Engineer: The target is an SDR family oxidoreductase from Alphaproteobacteria, possibly one domain of it: MGRIAITGGAGGIGAATVTLLQAAGLEAVSLDLAENPDAAESHIVDVSDEAQVAEALGRAGPLTGLVCIAGTNAFGRVEDLDWQDWRRVMAVNVRGAMLAMKHAQLSPGGAVVLMASVSAHIGTDGYTCYHASKGAVLGLMRATSGEFAPRGIRVNAVSPGWVDTPFTDRGLAVLPDPDAVRAGAGAAHILGRMARPEEVAEAIAFLLSDAASFVTGTELIVDGGFLRKR

The starting design is an 83-residue minibinder: SLIDEAFKERFDKLLEEAAKKAKEDGDYTQLLMLMETIADVAGEYIKKKLKRGEELSSSSKKDLEEFIKFYKKAKKIIAEASQ

Folding the sequences together gives this model.
Amino acid sequence: MGRIAITGGAGGIGAATVTLLQAAGLEAVSLDLAENPDAAESHIVDVSDEAQVAEALGRAGPLTGLVCIAGTNAFGRVEDLDWQDWRRVMAVNVRGAMLAMKHAQLSPGGAVVLMASVSAHIGTDGYTCYHASKGAVLGLMRATSGEFAPRGIRVNAVSPGWVDTPFTDRGLAVLPDPDAVRAGAGAAHILGRMARPEEVAEAIAFLLSDAASFVTGTELIVDGGFLRKR
Amino acid sequence: SLIDEAFKERFDKLLEEAAKKAKEDGDYTQLLMLMETIADVAGEYIKKKLKRGEELSSSSKKDLEEFIKFYKKAKKIIAEASQ
């Protein structure tokens, strides 16, 4: 029975991944700032804090896989960017993934999936640190794929476009009409819609599985054609 | 406090830029990222406070109210740009 640790396991994509993997008979271990009561194990962890990550992954024990989904964002053009926002985004999106890989007790033949984004390949004015962090995740994936290969461990990344997560569940009752937001984001994709969290989770599960036994050091883009839409 | 005057100035500047792109180019991407970023930052902040078993302090509630104001500004601009 395989055990998979998932950072960000209480969020939209993370929760869908926990559910999907457990339906396939695997044990999911969630590491998130919030509890996921559906996971086989749930640890309250700030992924940017090495002591917290090391303790949680020590308690999780031997793993057949690791999925790094935890992430955050900040706004600012490079000339106005707040240094503390840069540090926070890099600490969660990049250092958090590195710390999870450093401390995970990965078994020989295991697999790692990092969460990048279409934002690693494009720029949007005013989000300098987010785009930089997602580019860095791809660099981290490439470097660690070589380092982990002698142990038989594969390392890959998933890059989604816009993913339709429960936005109103965050308690912000003044949010705009969710259908209008979905329509605006959807139009940027060839498939005409945002991804469901489960669709990204399926790609993660594929990269974790033996069906991907010759797949390492690569990025699986799951963007409904976002990067190809004109 | 999490939200100081420099933060407010950067937010207002980015919001005005994003509104201009939405109105002139029909490109809502910056506005959508702004709204999602505010929700993520507010959510992360609240989760860290509650993780420690703490009730929200008056300072934390004030920061949350500011996040809601920023979100309402973005919503108004999206409505105006869609005219």

Where does it sit?

Analyst: Every structure and outcome here is computed, not measured in an assay. Binder helix 1 lies against the target loop around Phe75, helix 2 stretches from target Trp162 and Tyr127 to Leu33 and Ile44, and helix 3 meets target Val174 and Pro176.

Engineer: Binder Leu14 touches target Phe75, Gly126 and Tyr127, Thr29 touches target Thr124, Glu36 grazes target Trp162, and Ile68 has no steady contact. Do p.Leu14Ile, p.Thr29Asn, p.Glu36Gln and p.Ile68Lys together strengthen binding?

Analyst: Yes, predicted binding strengthens, making this mutant the incumbent, the design to build on and beat. Ile14 keeps the same partners, Asn29 hydrogen-bonds to target Trp162 and meets Phe226, and Gln36 rests on target Phe167. Lys68 stays unengaged. The added contact with aromatic rings may help, but no swap is isolated.

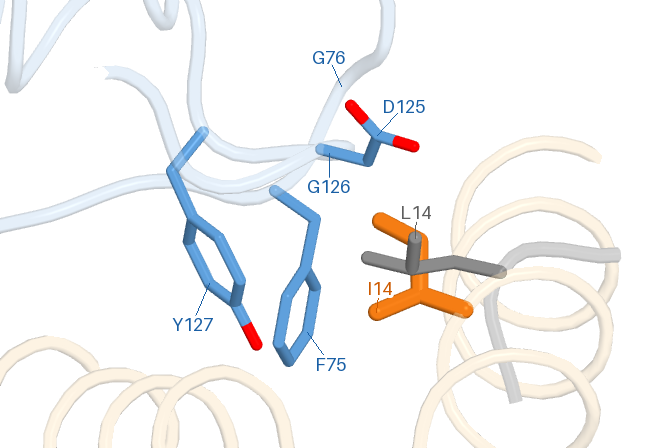
Binder p.Leu14Ile, old side chain gray and new orange, with target Phe75, Gly126 and Tyr127 in blue. Throughout, dashed lines are the polar contacts of just the one model drawn; the text follows the consensus of the predictions, so the two can differ.

Engineer: Binder Phe11 and Ile14 both lean on target Phe75. I'm tempted to drop p.Phe11Ser with p.Ile14Thr. Would I miss a better binder?

Analyst: No, drop it; predicted binding falls sharply. No reliable pose emerges, so I can only infer that small polar side chains cover that ring poorly.

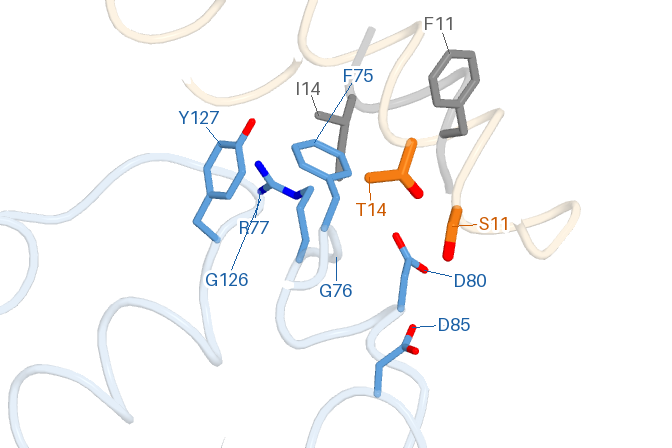
Binder p.Phe11Ser and p.Ile14Thr with target Phe75, Gly126 and Tyr127.

Engineer: Binder Val41 just brushes target Asn73 and Arg88. Is p.Val41Asn worth pursuing?

Analyst: Not by itself; predicted binding is about unchanged, so the incumbent stays. Asn41 hydrogen-bonds to the backbone of target Asn73, perhaps only repaying the cost of shedding water.

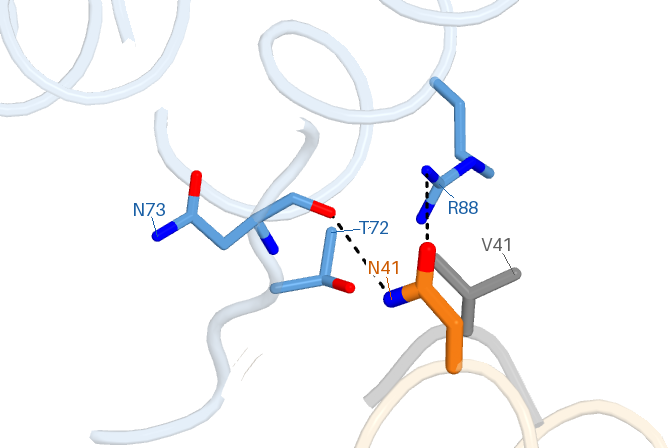
Binder p.Val41Asn with target Asn73 and Arg88.

Engineer: Binder Ala39 touches target Phe167, while Lys51 hydrogen-bonds to target Gln52 and the Ile44 backbone. Does p.Ala39Arg with p.Lys51Asn strengthen binding?

Analyst: No, computed binding stays about the same, and neither is kept. Arg39 still meets target Phe167, while Asn51 touches target Ile44 and bonds to the Leu33 backbone, apparently an even trade.

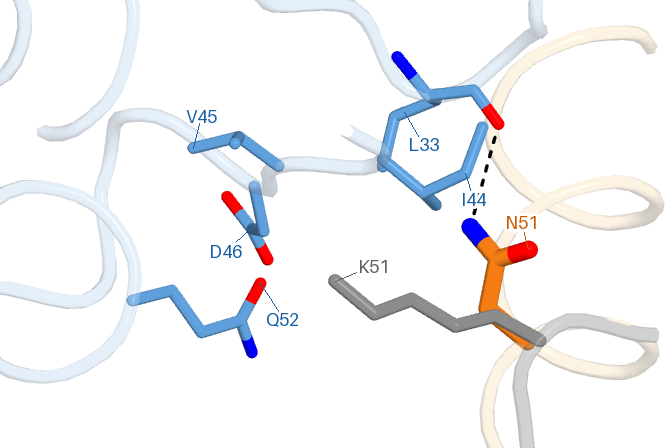
Binder p.Lys51Asn with target Leu33, Ile44 and Gln52.

Engineer: Binder Lys51 also lies against target Ile44. Would dropping p.Lys51Met mean missing a better binder?

Analyst: Yes, keep it; it is predicted to bind better and becomes the incumbent. Met51 gives up the hydrogen bonds and nestles against target Leu33 and Ile44, a greasy patch that probably prefers a nonpolar partner.

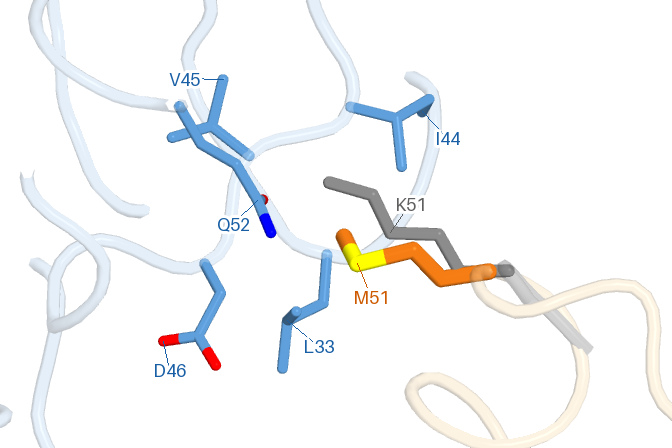
Binder p.Lys51Met with target Leu33 and Ile44.

Engineer: Binder Lys48 touches target Leu33 and forms a salt bridge with Asp46, while Val41 has only glancing contacts. Is p.Val41Asn with p.Lys48Arg worth pursuing?

Analyst: Yes, modelled binding improves, and both carry forward. Arg48 keeps lysine's partners, Asn41 bonds to the target Asn73 backbone, and helix 2 gains contacts with target Trp162, Leu172 and Leu175. Arginine may pair better with the aspartate, though that swap isn't isolated.

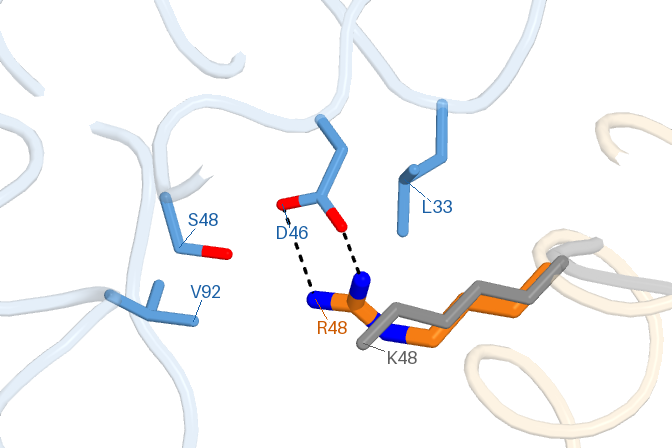
Binder p.Lys48Arg with target Leu33 and Asp46.

Engineer: Binder Lys47 lies across target Leu33 and Ala34, and Ser82 has no steady partner. Does p.Lys47Arg with p.Ser82Leu strengthen binding?

Analyst: No, predicted binding gets weaker. Arg47 loses target Ala34, Leu82 only skims target Val181, and binder Ile78 leaves target Pro176. Looser packing may be responsible, through either swap.

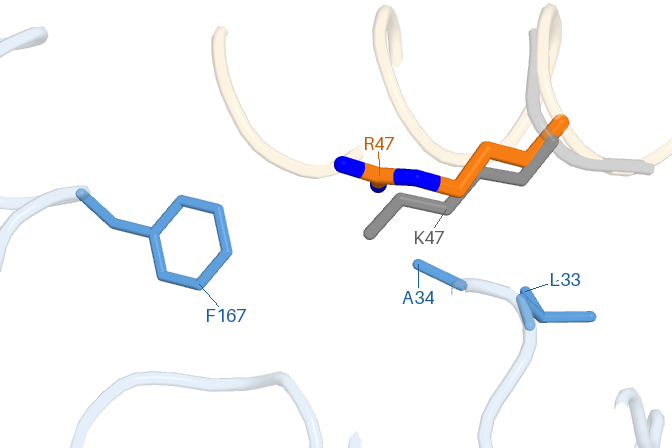
Binder p.Lys47Arg with target Leu33, Ala34 and Phe167.

Engineer: Binder Gly43 makes no lasting contact, and Lys75 touches target Val174 and Pro176. Would I miss anything by dropping p.Gly43Val with p.Lys75Phe?

Analyst: Yes, predicted binding is better, so this is the new incumbent. Binder Phe75 settles against target Pro176, Asp177 and Val181, although some helix 2 contacts go. The ring plausibly suits this largely nonpolar surface. Val43 has no steady partner here but might stiffen its helix relative to glycine.

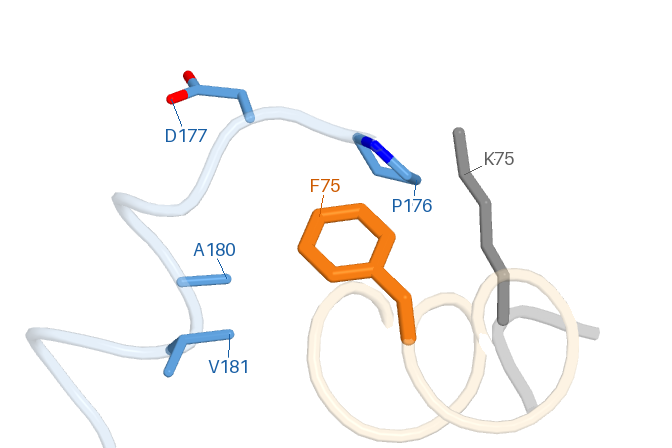
Binder p.Lys75Phe, the old binder overlaid on the new pose, with target Pro176, Asp177 and Val181.

Engineer: Binder Glu17 forms a salt bridge with target Arg77, and Lys47 now has one with target Asp32. Is p.Glu17Asp with p.Lys47Arg worth pursuing?

Analyst: No, it is expected to bind worse. Asp17 keeps its bridge, but Arg47 lacks the one to target Asp32, and binder Lys13 loses its bridge to target Glu79. Charges are preserved, so reach and shape probably matter.

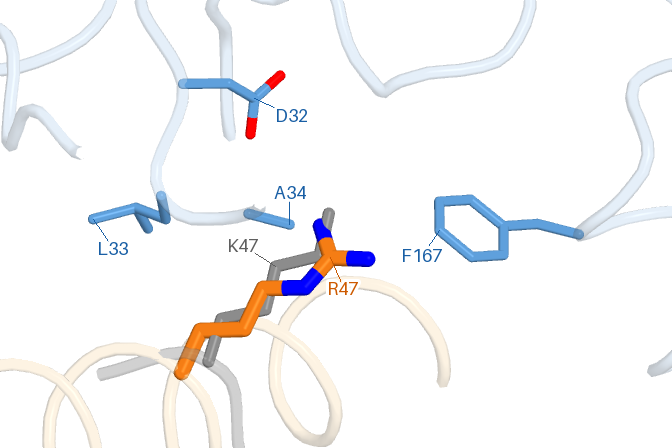
Binder p.Lys47Arg with target Asp32, Leu33 and Ala34.

Engineer: Binder Lys47 and Arg48 pair with target Asp32 and Asp46 respectively. Does p.Lys47Arg with p.Arg48Tyr strengthen binding?

Analyst: No, computed binding gets far weaker. Both salt bridges disappear. Tyr48 hydrogen-bonds to target Asp46, but a neutral hydroxyl is likely a poor substitute for a positive charge.

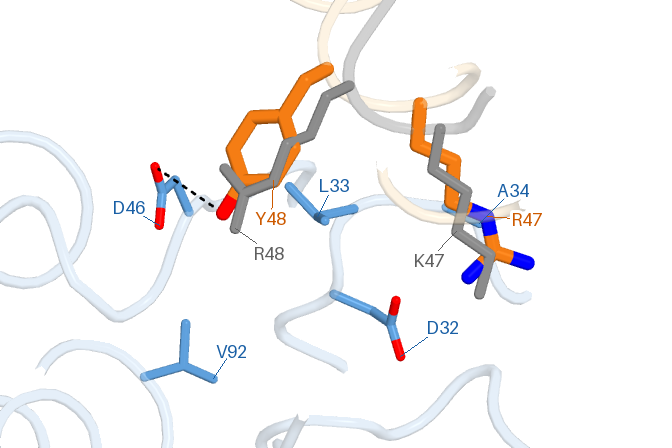
Binder p.Lys47Arg and p.Arg48Tyr with target Asp32, Leu33 and Asp46.

Engineer: Binder Met35 grazes target Val181, and Ala39 hardly reaches target Leu172. Would dropping p.Met35Tyr with p.Ala39Ile cost me a better binder?

Analyst: No, drop it; predicted binding declines steeply. Tyr35 bonds to the target Gly171 backbone, and Ile39 meets target Phe167. Those added contacts don't explain the loss, though crowding is possible.

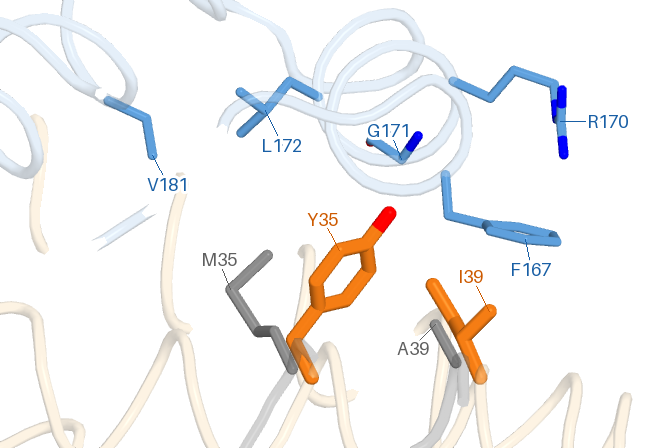
Binder p.Met35Tyr and p.Ala39Ile with target Phe167, Gly171 and Leu172.

Engineer: Binder Arg10 touches target Phe75 and Asp80 and bridges to Asp85. The binder's own Phe75 sits on target Pro176, Asp177 and Val181. Is p.Arg10Ser with p.Phe75Ile worth pursuing?

Analyst: No, it is predicted to bind far worse. Ser10 retains only target Phe75, and Ile75 touches only target Val174. Both the lost salt bridge and the reduced packing could contribute.

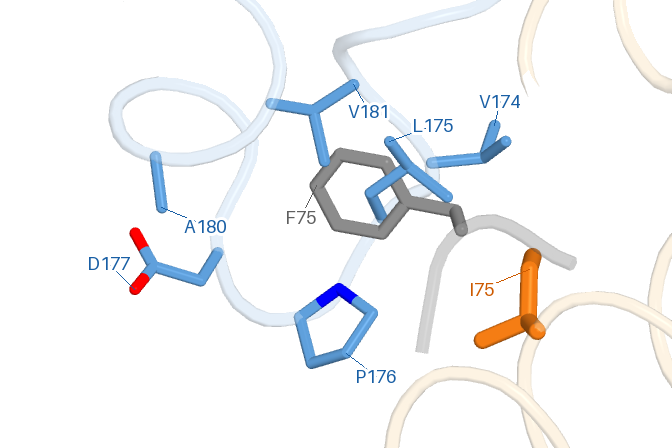
Binder p.Phe75Ile with target Val174, Pro176 and Val181.

Engineer: Binder Phe7 shares target Phe75 with binder Arg10. Does p.Phe7Tyr with p.Arg10His strengthen binding?

Analyst: No, modelled binding is much weaker. Tyr7 keeps the ring contact, but His10 touches only target Asp80. Shorter and mostly neutral, histidine loses the bridge to target Asp85, a plausible cause, though tyrosine may share the blame.

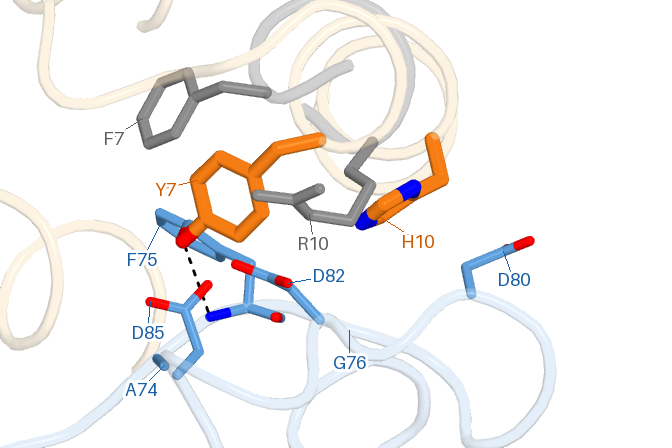
Binder p.Phe7Tyr and p.Arg10His with target Phe75, Asp80 and Asp85.

Engineer: Binder Tyr45 has no steady contact, and Ser82 now brushes target Ala180. I'm tempted to drop p.Tyr45Phe with p.Ser82Leu. Would I miss a better binder?

Analyst: Yes, keep it as the incumbent; predicted binding improves. Leu82 lies against target Ala180 and Gly184, small residues that leave room for a larger nonpolar group. Phe45 stays off the target but could act indirectly. Binder Arg10 also gains a bridge to target Asp82, and Lys72 reaches target Leu175.

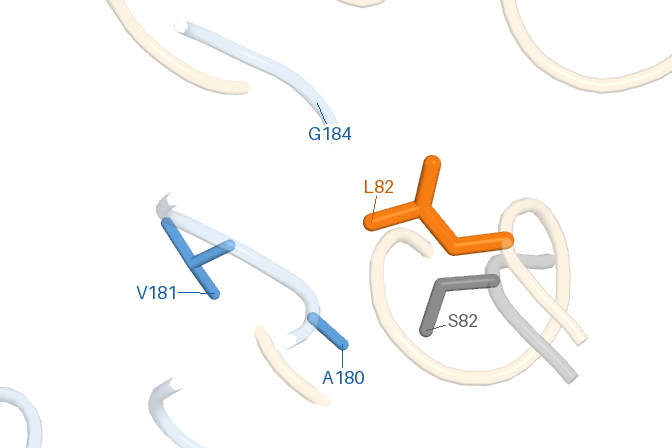
Binder p.Ser82Leu with target Ala180, Val181 and Gly184.

Engineer: Binder Asn29 and Thr37 hydrogen-bond to target Trp162 and Asn73 respectively. Binder Ile38 touches target Phe75, and binder Phe75 touches target Leu175, Asp177 and Val181. Is the mutant combining p.Asn29Met, p.Thr37Phe, p.Ile38Leu and p.Phe75Met worth pursuing?

Analyst: No, computed binding is far worse. Met29 and Phe37 make contact without those hydrogen bonds, Leu38 disengages, and Met75 shifts toward target Gly171 and Val174. Binder Arg10 also loses its salt bridges. Extra nonpolar bulk seemingly cannot replace the polar pairings, but no single swap can be blamed.

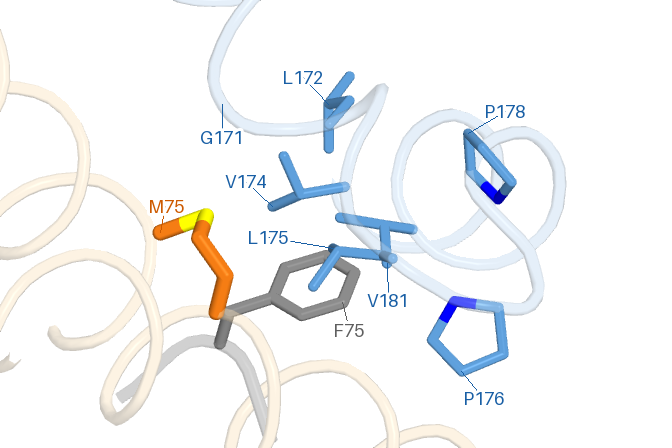
Binder p.Phe75Met with target Gly171, Val174 and Leu175.

Engineer: Binder Lys47 still pairs with target Asp32, and Ser60 has no stable partner. Does p.Lys47Arg with p.Ser60Asp strengthen binding?

Analyst: No, predicted binding weakens. Arg47 keeps target Leu33 and Ala34 but loses Asp32, while Asp60 stays unengaged. Every mutant with Arg47 fares worse, suggesting lysine fits better, although that swap never appears alone.

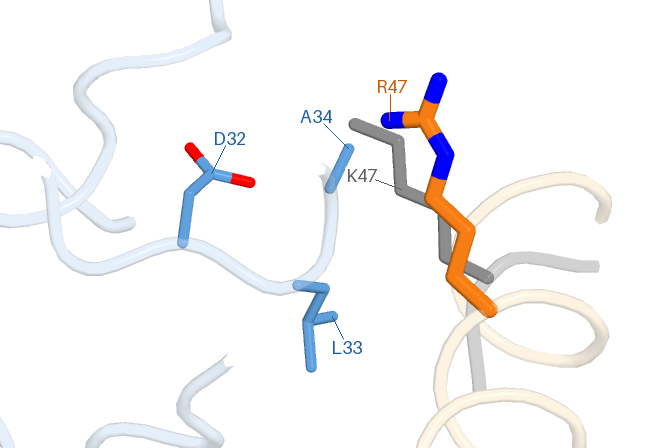
Binder p.Lys47Arg beside target Asp32, Leu33 and Ala34.

Engineer: Which design comes out best?

Analyst: The incumbent carrying p.Leu14Ile, p.Thr29Asn, p.Glu36Gln, p.Val41Asn, p.Gly43Val, p.Tyr45Phe, p.Lys48Arg, p.Lys51Met, p.Ile68Lys, p.Lys75Phe and p.Ser82Leu. Its interface is confidently modelled, and it is predicted to bind far better than the start: SLIDEAFKERFDKILEEAAKKAKEDGDYNQLLMLMQTIADNAVEFIKRKLMRGEELSSSSKKDLEEFKKFYKKAFKIIAEALQ

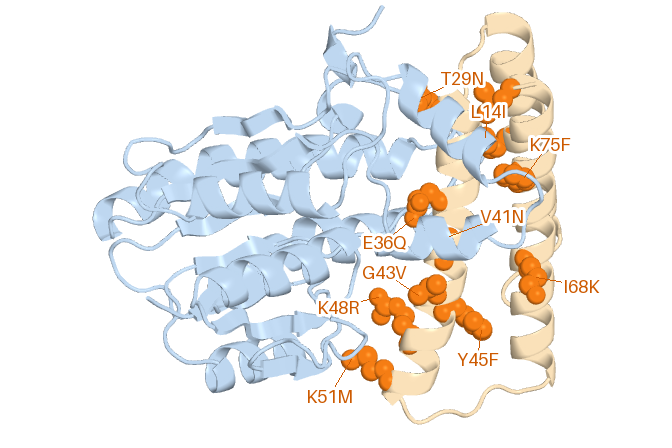
The final complex, target pale blue and binder pale orange, with side chains that differ from the start as orange spheres.

Engineer: What does this target want from a binder?

Analyst: The predictions favor hydrophobic cover for target Phe75 from binder Phe7, Phe11, Leu34 and Ile38, with Arg10 reaching the neighboring target aspartates. Along binder helix 2, they favor hydrogen bonding at 29 and 37 around Met33's aromatic contacts, lysine at 47 for target Asp32, arginine at 48 for target Asp46, and methionine at 51 for target Leu33 and Ile44. On binder helix 3, they favor phenylalanine at 75 and leucine at 82.

They disfavor small polar binder residues at 11 and 14, losing the charge at 10 or 48, arginine at 47, and enlarging 35 and 39 together. Most of these preferences come from combined swaps; only methionine at 51 shows a predicted gain on its own.